A phenylalanine on a helix, with a glutamate beside it and an isoleucine one turn away, marks this site on single-stranded DNA-binding protein. Nearby runs a strand with three leucines in a row, followed by a lysine. The binder is a nanobody of 124 residues. All structures and outcomes here are computed by a model, and none has been tested in the laboratory.

Target sequence: MSTIKNHVQLIGNVGQKPIITNLENDKKVARLSLATNENYKNNKGEKQTDTNWHSIVAWGKIEGIIEEFVYQGKKIGIAGKLKTRNYESKGGEKQYVTEIIVNEILLLKGNSNK

Starting nanobody: EVQLVESGGGLVQPGGSLRLSCAASGRTDGIFKMGWYRQAPGKGRELVAGIRANGRITGYADSVKGRFTISRDNAKNTLYLQMNSLRPEDTAVYYCAFEKLLDYDDYYKIRDYWGQGTLVTVSS

Predicted structure:
Amino acid sequence: MSTIKNHVQLIGNVGQKPIITNLENDKKVARLSLATNENYKNNKGEKQTDTNWHSIVAWGKIEGIIEEFVYQGKKIGIAGKLKTRNYESKGGEKQYVTEIIVNEILLLKGNSNK
Amino acid sequence: EVQLVESGGGLVQPGGSLRLSCAASGRTDGIFKMGWYRQAPGKGRELVAGIRANGRITGYADSVKGRFTISRDNAKNTLYLQMNSLRPEDTAVYYCAFEKLLDYDDYYKIRDYWGQGTLVTVSS
């Protein structure tokens, strides 16, 4: 499948502890947030950090790896595809969320592991 | 390298029992998850039972709950599947699989290892 159609690769740090949900037929899903930071200098030469938060969803083998090895703050790499879904808020408004469905994970060592 | 060798398969009558063994050898440090899978003729491979290195059972297929028990012997690096009350539909090639965490300078990588399989035939 062509990666240019829909492909995401990110390296970042996990926010809060991943949430593991048990579903029917022994299926599990893992959900977590991933922060990516990008440092740059603005037009005045001042250092800035651009932080983006990404919603990560994993099934099957990747879910199991997340459940076993991924914790708050851990540095990981992921590859996957964007998927947008909708749901109805408490007020009845349709809401959209874009998630990354992970098909590959890399368990990165922190800055102390050079 | 991890090498897995299954044993204990064979021909058994319905209602009978078999105990499968999977002996792991080689570089077994970093193994964190193990499981039994099976593939019946004309069907895909399915997970039968799983267990983590810490001994926590991750689950059983619905079709085998109450009849099969996964266990391990940490000292011998051996995984077991006790199969009781066998039925003809349990006929399949049974495979063990181990997942290992590989330690690199900057990251960890997960690698799967599979045995060659052992045939279980349940027939009168």

Residues are numbered sequentially along each chain, with no antibody numbering scheme. At the start, the binder's Phe32 in CDR1 lies against the target's Glu68 and Phe69, and Arg52 in CDR2 forms a salt bridge with that glutamate. From CDR3, Leu101 and Ile110 also reach Phe69, while Asp112 pairs with the target's Lys61. The binder's residues 103 to 108 follow the target's Leu106 to Lys109, using both side chains and backbone hydrogen bonds. Each step makes substitutions in the parent, the best design so far, and is compared with it.

The first step, L101I/I110M, is predicted to weaken binding. In the parent, both CDR3 residues touch the target's Phe69, and Ile110 also touches Ile65. The variant cannot be placed reliably on the target, so its new contacts are unknown. Both replacements are hydrophobic, which suggests that shape matters here as well as polarity. The starting design remains the parent.

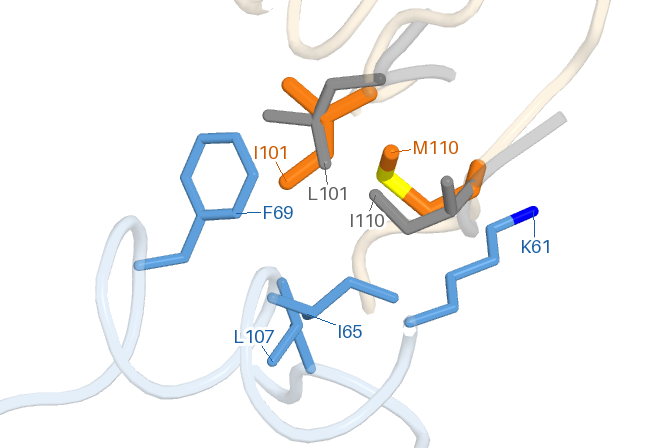
I110M and L101I near the target's Lys61, Ile65, Phe69 and Leu107, with old side chains in gray, new ones in orange and target residues in blue. In every panel, a dashed line is a polar contact in that particular model; the discussion ignores those that don't recur across predictions.

With Y107L/Y108L, computed binding goes down, and neither substitution is kept. The binder's Tyr107 rests on the target's Leu106 and Leu108. Its neighbor Tyr108 covers the target's Leu107 and Lys109 and forms a backbone hydrogen bond with the former. Leucines offer less flat surface than rings and may cover the strand poorly, but the model settles on no clear arrangement to show this.

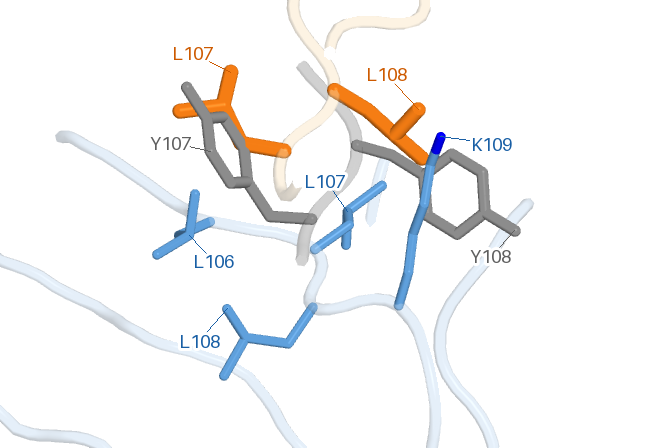
Y108L and Y107L beside the target's Leu106 to Lys109.

E99W/D106I is expected to give a weaker binder and is set aside. In the parent's CDR3, Glu99 only grazes the target's Lys61, and Asp106 makes a backbone-to-backbone hydrogen bond with the target's Lys109. Two acidic residues give way to bulky hydrophobic ones, and the resulting complex is too uncertain to tell which change matters.

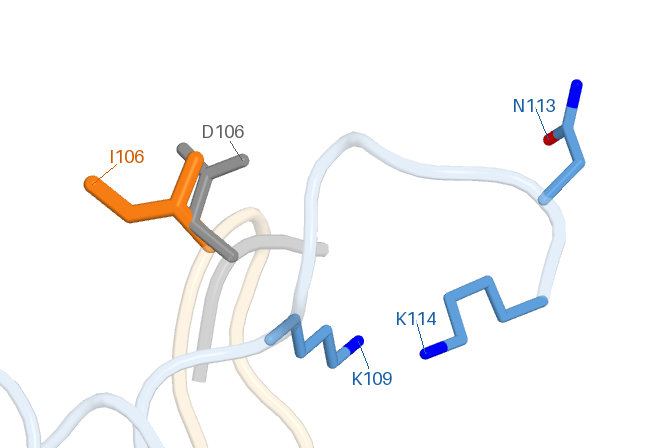
D106I with the target's Lys109, Asn113 and Lys114.

The next step, F32Q/Y107S, is predicted to be deleterious. It removes one binder ring from the helix at Glu68 and Phe69, and another from the strand at Leu106 and Leu108. No dependable model of the complex emerges. Polar side chains are plausibly poor partners for these largely hydrophobic surfaces, and the parent is unchanged.

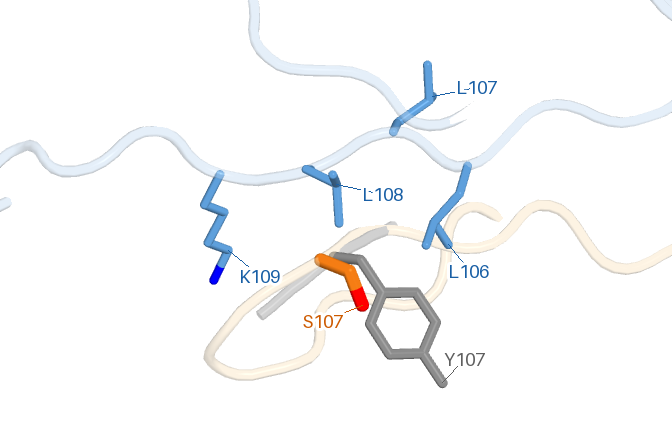
Y107S next to the target's Leu106 to Lys109.

R52Y/L101I is predicted to be neutral, so it is not adopted. The binder's Tyr52 makes a hydrogen bond to the target's Glu68 in place of the salt bridge, and the binder's Lys33 takes over the charge pairing. Ile101 has no consistent contact and Phe32 loses Glu68, while Ile110 gains the target's Leu107. These exchanges may cancel. Since L101I is tolerated here, suspicion for the first step shifts toward Met110.

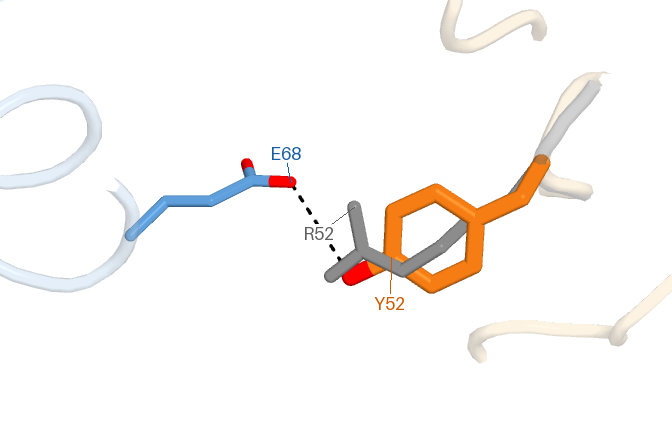
R52Y at the target's Glu68, with the old binder superimposed on the new pose.

Y107F/I110V is predicted to strengthen binding and becomes the parent. The binder's Phe107 meets the same two target leucines as the tyrosine did, so those contacts do not need the hydroxyl. Val110, one carbon smaller than isoleucine, keeps the target's Ile65 but no longer reaches Phe69. Between them, the binder's Lys109 gains a salt bridge with the target's Glu104. The smaller residue may let CDR3 settle more comfortably against the strand.

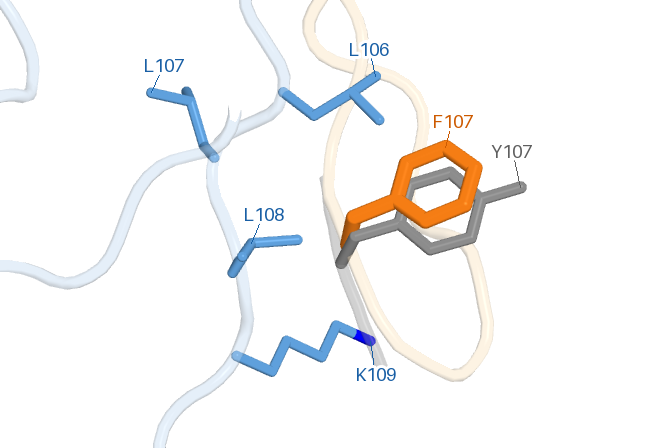
Y107F alongside the target's Leu106 to Lys109.

Computed binding goes up with R52K/D105G, and both substitutions are carried forward. The binder's Lys52 preserves the salt bridge with the target's Glu68. In CDR3, Asp105 hardly meets the target's Lys109, whereas Gly105 forms a backbone hydrogen bond to it, and the one from the binder's Tyr104 disappears. Glycine allows backbone angles that other residues resist, which may ease this turn, though its effect cannot be separated from that of the lysine.

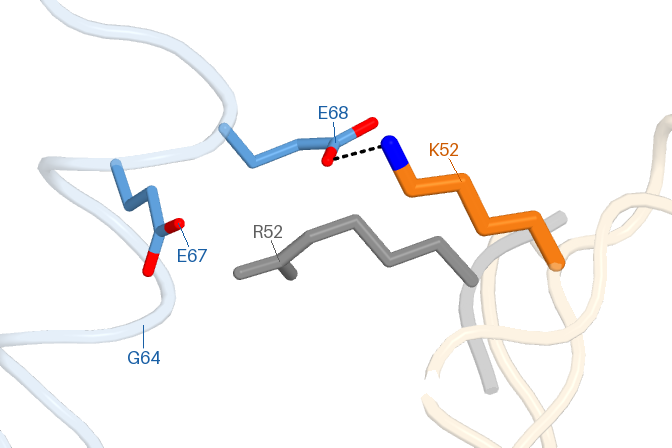
R52K near the target's Gly64, Glu67 and Glu68.

F32Y/D103E/F107Y leaves predicted binding about where it was, and the parent stays. The binder's Tyr32 still contacts the target's Glu68 and Phe69, and Tyr107 still contacts Leu106 and Leu108. The longer Glu103 retains the salt bridge with the target's Lys109 and also lies along its side chain. Each residue keeps its old role, which fits the outcome.

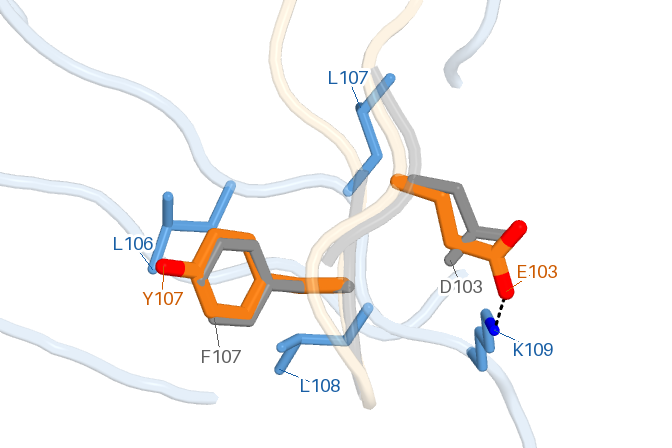
F107Y and D103E with the target's Leu106 to Lys109.

The variant F107Y/V110I is predicted to bind worse and is dropped. The binder's Tyr107 keeps both target leucines, and Ile110 regains Phe69 in addition to Ile65, so an extra contact need not help. This step undoes the earlier Y107F/I110V. Because F107Y was just tolerated, valine at 110 is the likelier source of that gain, although neither substitution is tested alone.

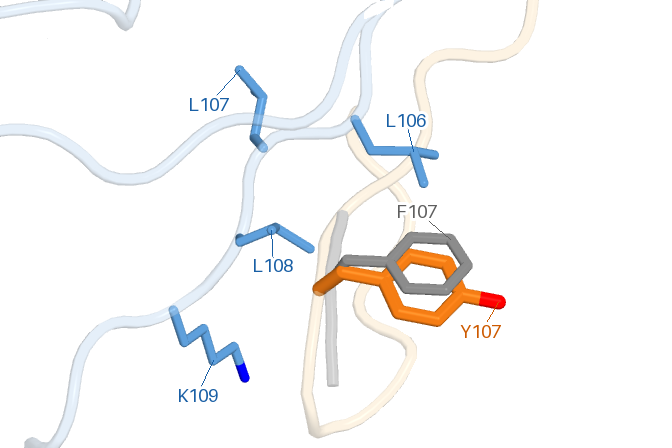
F107Y against the target's Leu106 to Lys109.

For D106M/Y108V, computed binding goes down sharply, and the parent is retained. The binder's Asp106 and Tyr108 supply the backbone pairing with the target's Lys109 and Leu107. Valine could in principle keep its hydrogen bond, but it is probably too short to cover the side chains that tyrosine reaches. This remains an inference, as the variant finds no well-defined position on the target.

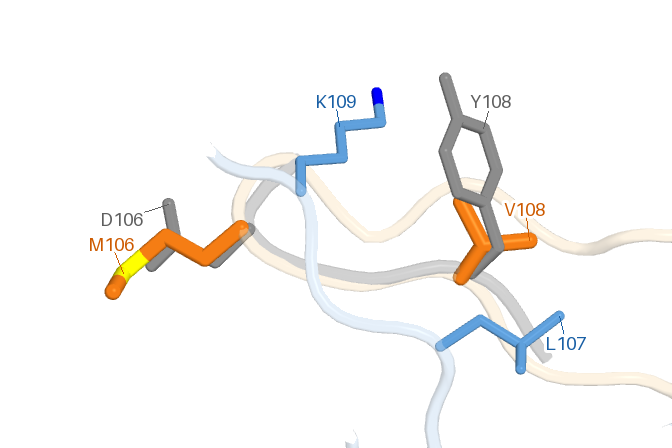
Y108V and D106M by the target's Leu107 and Lys109.

E99D/D106Y is expected to bind about as well as the parent and is not kept. By now the binder's Glu99 forms a salt bridge with the target's Lys61, and the shorter Asp99 does too. Tyr106 maintains the backbone bond with the target's Lys109. Position 106 evidently can accept a very different side chain, perhaps because its contact runs through the main chain.

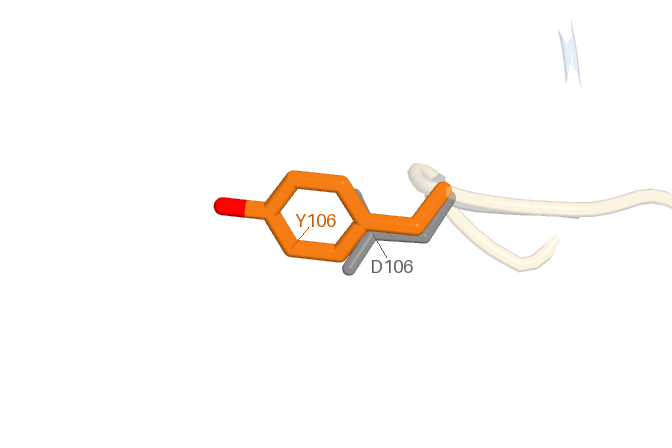
D106Y, with no target residue close enough to be drawn.

K52Y/V110L is predicted to be strongly deleterious and is discarded. It removes the binder's positive charge facing the target's Glu68 and enlarges the residue against Ile65, and the model can no longer dock the nanobody with confidence. Tyrosine at 52 was tolerated in an earlier parent, so Leu110 is the stronger suspect, in line with the methionine and isoleucine variants there.

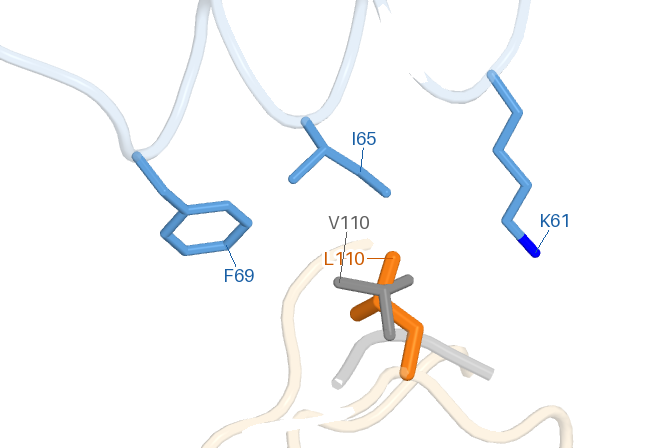
V110L near the target's Lys61, Ile65 and Phe69.

The predicted effect of L101W/Y108L is neutral, and the parent again stands. The binder's Trp101 touches the target's Leu107 as well as Phe69. The binder's Leu108 keeps its backbone bond and its contact with the target's Lys109, but no longer covers the Leu107 side chain, so tryptophan may be filling in for the lost ring. Elsewhere, the binder's Lys33 pairs with the target's Glu68 as Phe32 loses it, Tyr104 reaches the target's Leu106, and Phe107 reaches its Ile11.

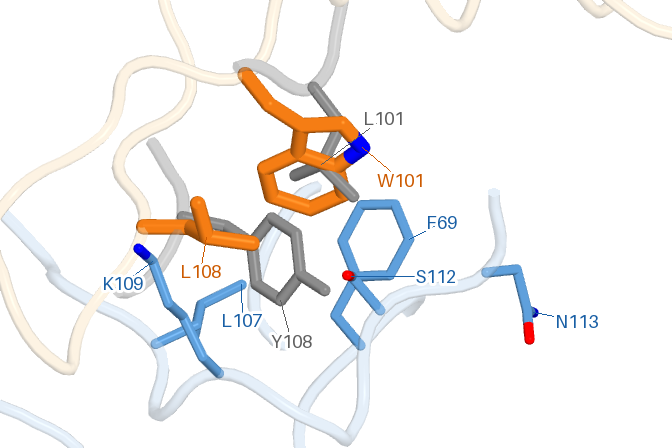
Y108L and L101W among the target's Phe69, Leu107, Lys109, Ser112 and Asn113.

F32W/K33R/F107Y is expected to make a stronger binder and becomes the new parent. The binder's Trp32 spreads along the helix, adding Gly64 and Ile65 to Glu68 and Phe69. Glycine has no side chain, which leaves room for a broad ring. Arg33 forms a hydrogen bond with the backbone of the target's Lys61, where Lys33 had no lasting contact, while Tyr107 keeps the usual leucines. The CDR1 pair therefore seems the likelier cause.

The framework also engages a target loop. The binder's Tyr60 makes a backbone hydrogen bond to Asp26, its Lys65 forms a salt bridge with the same residue, and its Asp62 now rests against Asn25, no longer crowding the like charge of Asp26. The salt bridge from the binder's Glu99 to Lys61 is lost.

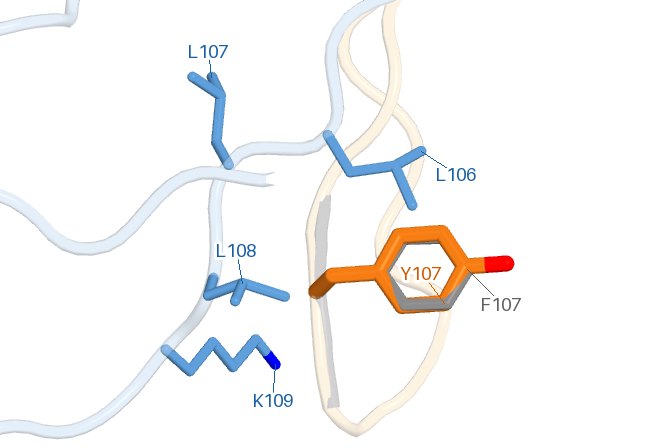
F107Y beside the target's Leu106 to Lys109.

W32F/D103E/V110P is predicted to weaken binding and is not retained. The binder's Phe32 reaches only Ile65 and Phe69 on the helix. Glu103 keeps the salt bridge with the target's Lys109, and Pro110 touches the target's Ile65 and Ile105. A few contacts are added elsewhere, but the binder's Tyr108 loses side-chain contact with the target's Leu107, and Asp62 is again close to the target's Asp26. Either the smaller ring or the rigid proline could be responsible, since D103E was tolerated before.

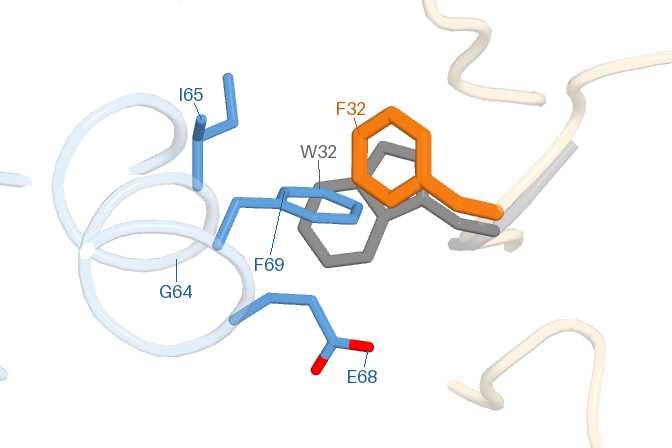
W32F facing the target's Gly64, Ile65, Glu68 and Phe69.

With D106Q/K109V, the nanobody is predicted to bind worse, so the parent holds. The binder's Gln106 preserves the backbone bond to the target. The binder's own Lys109 lies against the target's Glu104 and Leu106 and forms a salt bridge with the glutamate, whereas Val109 only brushes Leu106. Losing the lysine's reach and charge is the simplest explanation.

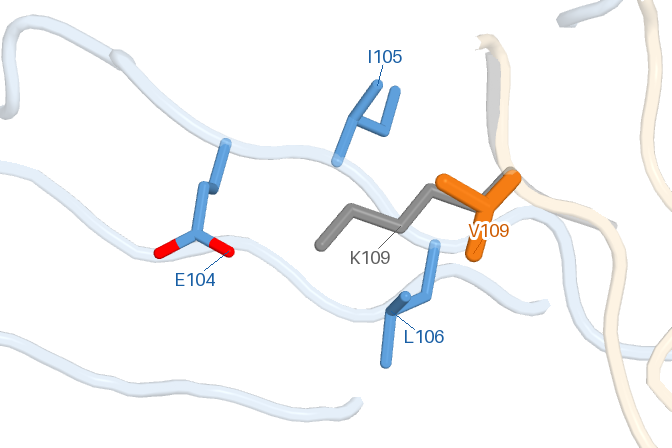
K109V near the target's Glu104, Ile105 and Leu106.

The best design overall is the one produced by F32W/K33R/F107Y. Relative to the start it carries F32W/K33R/R52K/D105G/I110V, with position 107 back to tyrosine. It is predicted to bind far better than the starting nanobody, with moderate confidence in the modelled interface.

Final nanobody: EVQLVESGGGLVQPGGSLRLSCAASGRTDGIWRMGWYRQAPGKGRELVAGIKANGRITGYADSVKGRFTISRDNAKNTLYLQMNSLRPEDTAVYYCAFEKLLDYGDYYKVRDYWGQGTLVTVSS

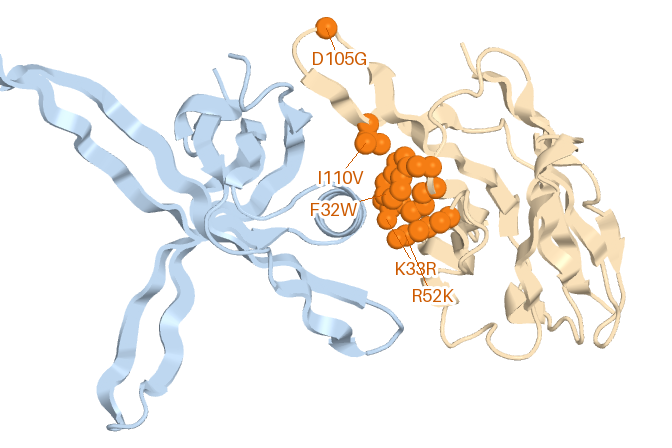
The whole final complex, with the target in pale blue, the binder in pale orange and side chains that differ from the start as orange spheres.

The predictions favor a binder that holds the target's helix and strand together. On the helix, they favor a broad aromatic residue at binder position 32, best seen with tryptophan alongside Arg33, a hydrophobic residue at 101 against Phe69, and a small valine at 110 against Ile65. Along the strand, they favor phenylalanine or tyrosine at 107 and tyrosine at 108, with backbone pairing through 106 and 108 and a flexible glycine at 105. Around these, the favored design matches charges: binder Lys52 with target Glu68, Lys109 with Glu104, Lys65 with Asp26, an acid at 103 with the target's Lys109, and Asp112 with Lys61.

The predictions argue against larger residues or proline at binder position 110, small polar or aliphatic replacements for the ring at 107, shrinking 108 without compensation, and removing the lysine at 109. Because every step changes several residues at once, each of these preferences is an inference from combinations.